User: This site on the transcription antitermination protein NusB mixes oily and aromatic side chains with charged ones. How does a binder cover the first kind while satisfying the second?

Target: MSGANPKFRRAARIAIVQALYQMDVANAPFKTVVREFRNHRFGYNDESDVVQVDENFFEEVIEGVVGSQNAIDTKISTLLPEKWPLRRLDLTLRSLLRASAFEIMRRPDVPALVIINEYVSIAADFFDGKEPGMVNSILDKIAKEVRASEFGLVGAAPIADTSNESGSS

Starting minibinder: MTEKARRLEREFKERIEELKRLVRSGEADLDELERALNELVDRILTAALRAINNPENYAAFREAHHEIIRLKAEFKRRKDAR

Predicted starting complex, target first:
Amino acid sequence: MSGANPKFRRAARIAIVQALYQMDVANAPFKTVVREFRNHRFGYNDESDVVQVDENFFEEVIEGVVGSQNAIDTKISTLLPEKWPLRRLDLTLRSLLRASAFEIMRRPDVPALVIINEYVSIAADFFDGKEPGMVNSILDKIAKEVRASEFGLVGAAPIADTSNESGSS
Amino acid sequence: MTEKARRLEREFKERIEELKRLVRSGEADLDELERALNELVDRILTAALRAINNPENYAAFREAHHEIIRLKAEFKRRKDAR
């Protein structure tokens, strides 16, 4: 069970946030935006700034966000303050929340704490206010709700059969 | 920092100052101004992505993103005051 390449996944997550942002701003179909990124943003730039991106991961997350956007937005919205609905957030922050929530809700192959740490780090890179703390709080709540076993919160009932250890001895 | 990244950083800072003037003057069309702010965010994010493996370049574009986000927050406050 080897892990993903962290450098290519981090670049992919930043690109996912930007692509989702662009889709909102331009009201563009995800396939058009993904193609533009693959053709023009990942490989060549002028000079020495070449970025390597896990492109399959990039496309899979974007497609997944688009395909599940209602469920994702509903989950995020239940965790936002009533005075700050999802549609009023900064567009970059909204895109980041959608991507990160999707990964937690629909990508069980990646530990929730890894997802949280990566997206909080990205938020801290691009926001210098309350945003990283907000992202951490929202993602922690989503993860504890949909991945309770990773946090030791899954019920004691199945574990309560430790009586076998006492009885057999 | 590379020379091209330094020129791009200056371009972003100059554009941010121009947009600040437009936000604070109150004379610009709000939809056009919002579109211009969003377009600059996209350009800054692209620069940051391309610089992800160059810490000095990446830090410069991260700082530009902080500046534009503060300006967008100011724009929203002024728009909401009307």

Advisor: We can follow changes to the binder, judging each against the best design so far. All structures and outcomes here are computed predictions, unverified by experiment.

User: What's V41L likely to do to binding?

Advisor: Likely nothing, so V41 stays. Either side chain rests against target Y21 from the binder's second helix, and leucine's extra carbon finds no new partner.

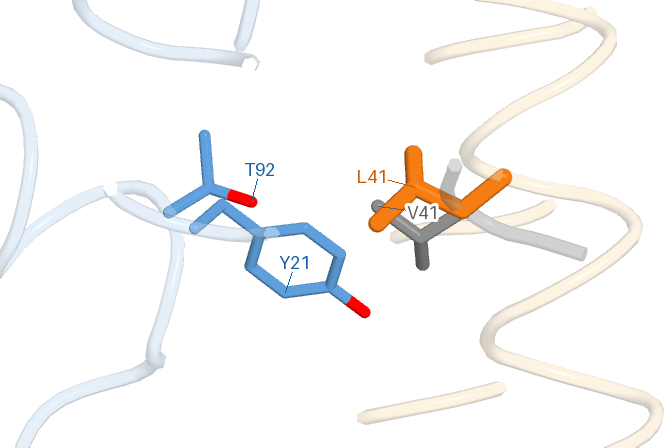
V41L near target Y21 and T92, with the old side chain gray, the new one orange and target residues blue. Only one of the repeated predictions is pictured each time, with dashes for its possible hydrogen bonds; some don't hold up in repeat predictions, and the text doesn't count them.

User: Is L45F an upgrade or a downgrade for binding?

Advisor: A predicted upgrade, and it is carried forward. On the second helix, leucine meets target Q18 and F126; phenylalanine keeps both and adds I14, V17 and T92. The broad ring probably fills a largely nonpolar hollow more completely.

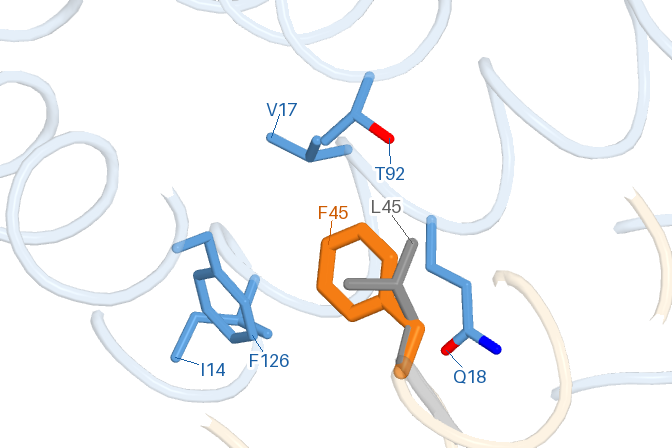
L45F among target I14, V17, Q18, T92 and F126.

User: After I69L, how well does this binder bind?

Advisor: Probably less well, so I69 stays. Both isomers contact target F127 from the third helix. Binder K76 loses a hydrogen bond to the backbone of target R88, but the contacts offer no clear explanation.

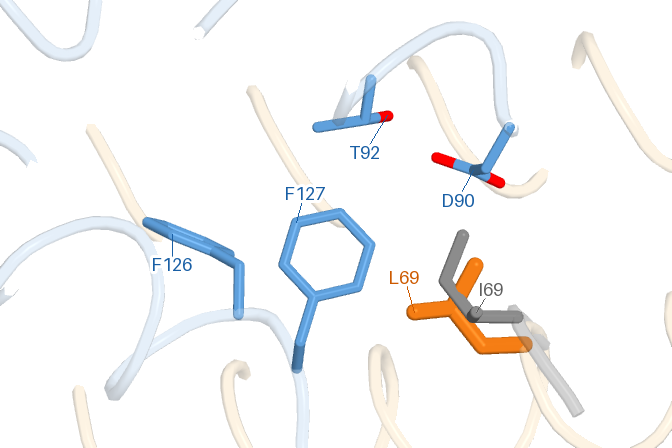
I69L near target D90, T92, F126 and F127.

User: Can L49I with I52V out-bind the best design so far?

Advisor: No, it is predicted to fall far short and is dropped. Binder position 49, on the second helix, keeps target I14 and A15 but loses A11 and F42. In the following loop, I52 lies against target R10, A11 and I14, whereas valine only grazes the last two. Poorer nonpolar coverage may be the cause, though neither change is isolated.

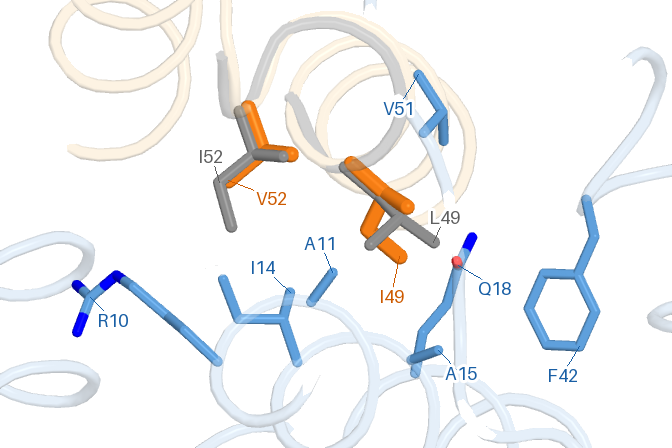
L49I and I52V near target R10, A11, I14, A15 and F42.

User: What is R62V likely to do?

Advisor: Likely nothing to binding, so R62 remains. This third-helix arginine makes a salt bridge and a backbone hydrogen bond with target D125. Valine gives up both but lies against target D125 and F126, suggesting the charge pair is dispensable.

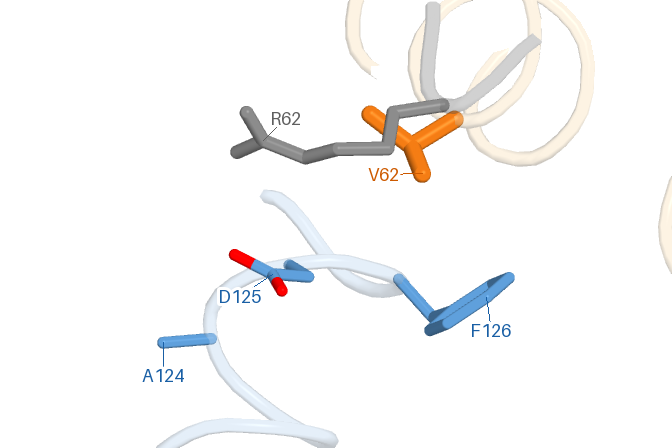
R62V beside target A124, D125 and F126.

User: Is N38S with I52F an upgrade or a downgrade?

Advisor: A large predicted downgrade, so neither is kept. On the second helix, serine loses asparagine's hydrogen bonds to target Y21 and only brushes Y21 and V25. Phenylalanine retains isoleucine's partners and adds target K7 and V51. The lost bonds or an awkwardly fitting ring could be responsible.

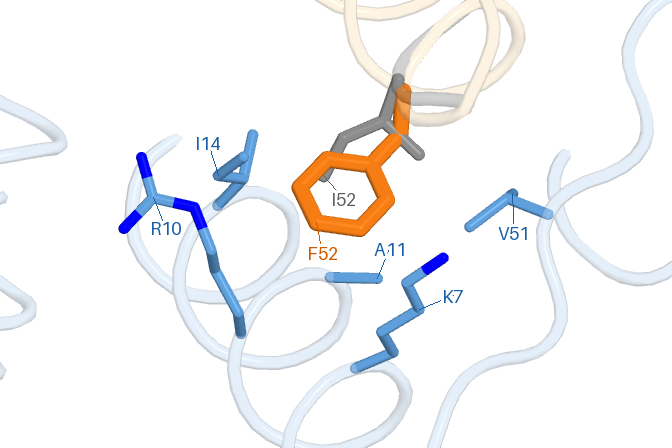
I52F among target K7, R10, A11, I14 and V51.

User: How well does it bind after L49D?

Advisor: Probably far less well, so L49 stays. Leucine covers target A11, I14, A15 and F42, while the aspartate variant cannot be placed reliably. Burying a carboxylate on that oily patch would presumably strip away its water with nothing to compensate.

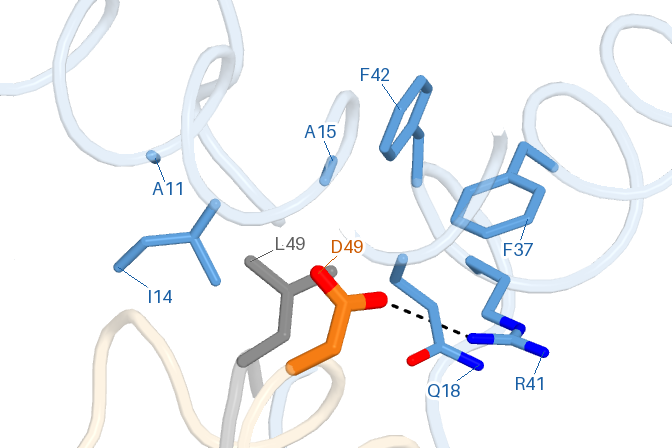
L49D with target A11, I14, A15 and F42.

User: Can T46P out-bind the best design so far?

Advisor: No, it is expected to fall far short and is discarded. Threonine hydrogen-bonds to target Q18 and R41; proline merely touches them. Lacking a backbone NH, proline may also distort the second helix, consistent with binder R50, I52 and Y58 losing contacts too.

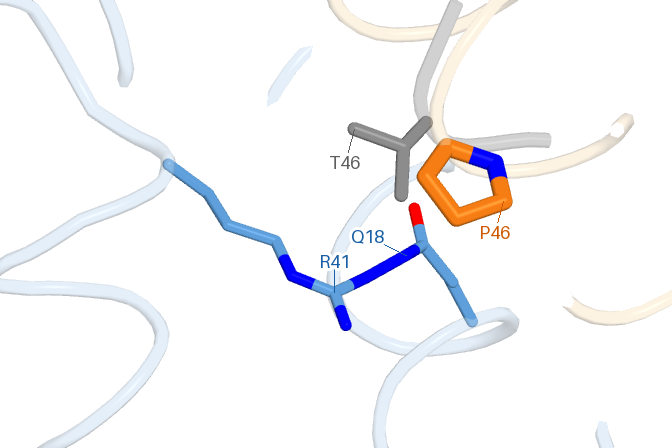
T46P beside target Q18 and R41.

User: What are N38E and K72R together likely to do to binding?

Advisor: Likely diminish it, so both are left behind. Glutamate preserves asparagine's links to target Y21 and V25. On the third helix, lysine scarcely reaches the target, whereas arginine hydrogen-bonds to target Y21 and T92 and forms a salt bridge with D90. These richer contacts don't explain the decline.

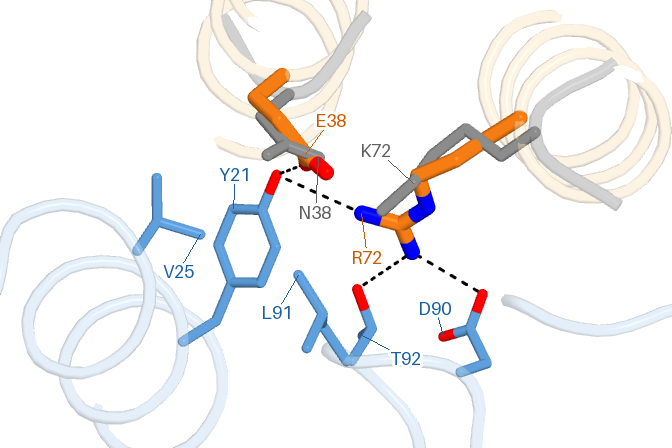
N38E and K72R near target Y21, V25, D90, L91 and T92.

User: For binding, is K4M with R70Q an upgrade or a downgrade?

Advisor: A predicted downgrade, and it is set aside. On the first helix, methionine loses lysine's salt bridge to target E47 and finds no lasting partner. On the third, glutamine replaces arginine's salt bridge to target D128 with a hydrogen bond. Removing positive charge near these acids plausibly hurts, but this trial cannot say where.

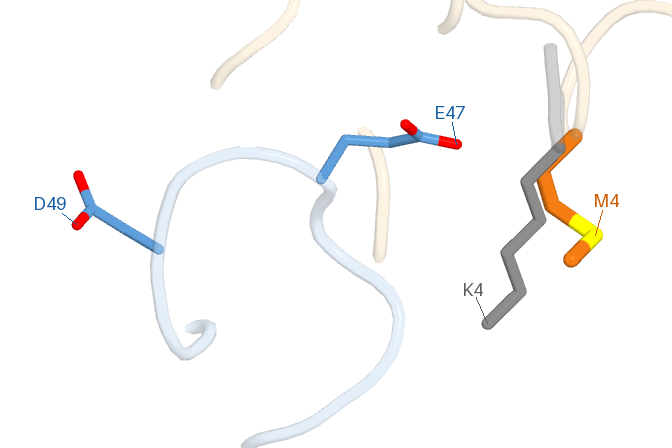
K4M near target E47 and D49.

User: After N53Q, how well does the binder hold on?

Advisor: Probably about as well as before, so N53 remains. Either amide only skims target K7 from the binder's loop, so the extra length seems immaterial.

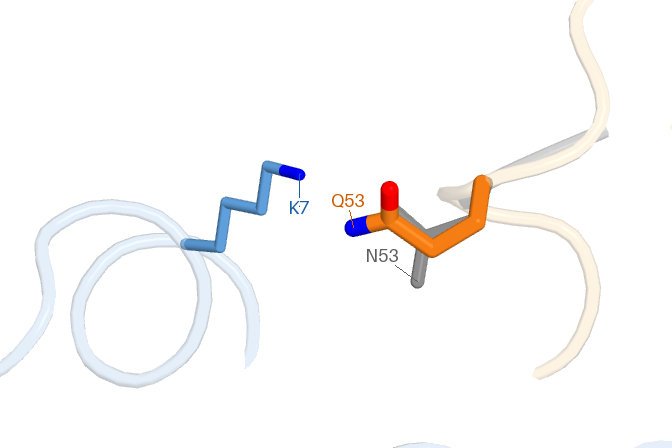
N53Q beside target K7.

User: Can H65F with H66K beat the best design so far?

Advisor: Yes, it is predicted to, and both changes are adopted. The third-helix histidines hydrogen-bond to the target backbone, H65 at F126 and H66 at D125. Those bonds go, but F65 lies against target T92 as well as F126, and K66 maintains contact with target F126, F127 and D128. A greasier ring may suit this patch, and lysine may complement the nearby acids; neither can be credited alone.

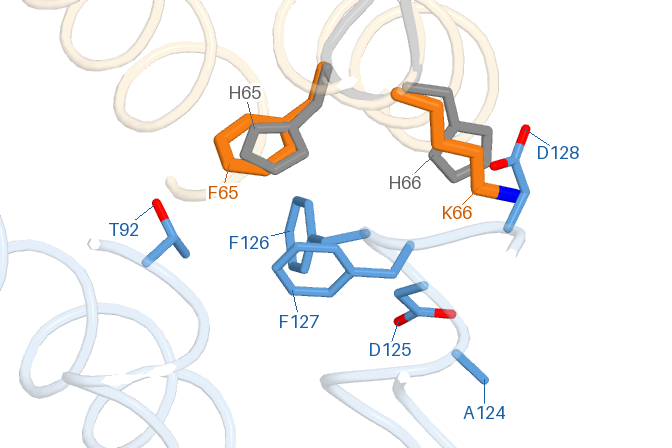
H65F and H66K near target T92, D125, F126, F127 and D128.

User: What's T46E with L49E likely to do to binding?

Advisor: Likely diminish it greatly, so neither is retained. T46 bonds to target Q18 and R41 and L49 covers the oily patch, but the variant has no dependable bound arrangement. As with L49D, charge on that patch is a plausible cause, though T46E may contribute.

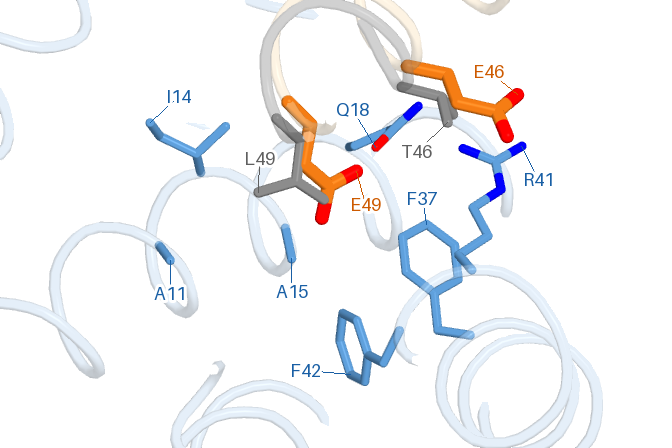
T46E and L49E with target A11, I14, A15, Q18, R41 and F42.

User: Is K4R an upgrade or a downgrade?

Advisor: Neither; a predicted sideways move, so K4 stays. Lysine now pairs with target D46, while arginine pairs with target D49 and hydrogen-bonds to S48. This acidic loop seems to accept either positive side chain.

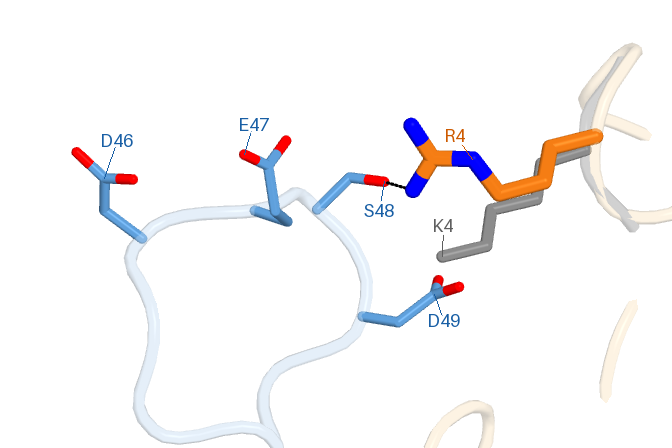
K4R near target D46, E47, S48 and D49.

User: With R62Q, how well does it bind?

Advisor: Probably about as well as before, and R62 is kept. Glutamine trades the salt bridge with target D125 for hydrogen bonds to its side chain and backbone. As with valine, the charge appears optional.

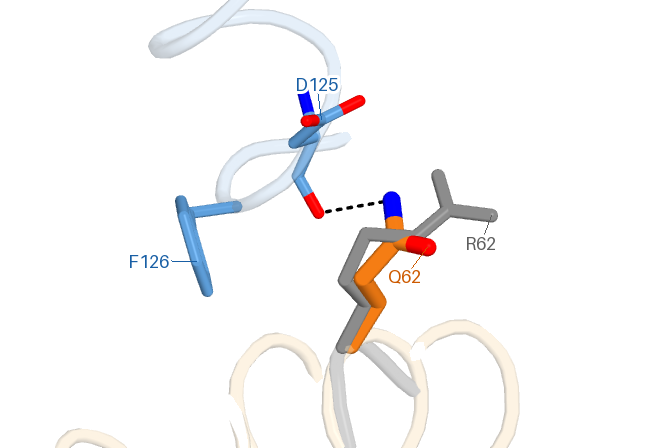
R62Q beside target D125 and F126.

User: Can D42E with R50A out-bind the best design so far?

Advisor: No, the prediction is a tie, so the design is unchanged. On the second helix, glutamate still touches target Q22 but loses aspartate's hydrogen bonds to Q18 and Q22 and its salt bridge to R41. Alanine still meets target D49 but loses arginine's bond to the backbone of H40. Perhaps these polar links gain little over bonding with water.

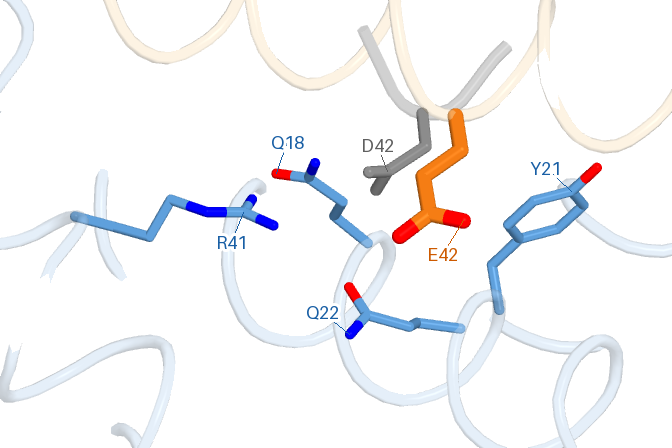
D42E among target Q18, Y21, Q22 and R41.

User: Which design comes out best, and what does this target want?

Advisor: The one carrying L45F, H65F and H66K, which is predicted to be far better than the start and has a confidently modelled interface.

Its sequence: MTEKARRLEREFKERIEELKRLVRSGEADLDELERALNELVDRIFTAALRAINNPENYAAFREAFKEIIRLKAEFKRRKDAR

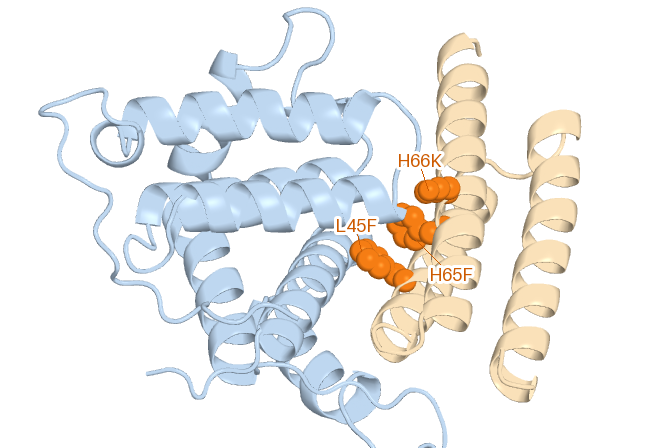
The final complex, with the target pale blue, the binder pale orange and side chains that differ from the start as orange spheres.

The predictions favor a well-filled nonpolar center: binder F45 spanning target I14, V17, T92 and F126, and binder L49 covering target A11, I14, A15 and F42. They also favor binder F65 and K66 together around target F126, and isoleucine over leucine at binder position 69.

Around that center, they support keeping the binder's hydrogen-bonding T46. Less certainly, since the losses come from paired changes, they support N38, I52 and positive charges at 4 and 70. Binder positions 41, 53 and 62 tolerate the substitutions tried, as do 42 and 50 together.

They argue against an acid at binder position 49, proline at 46, and thinner coverage of the oily patch by 49 and 52.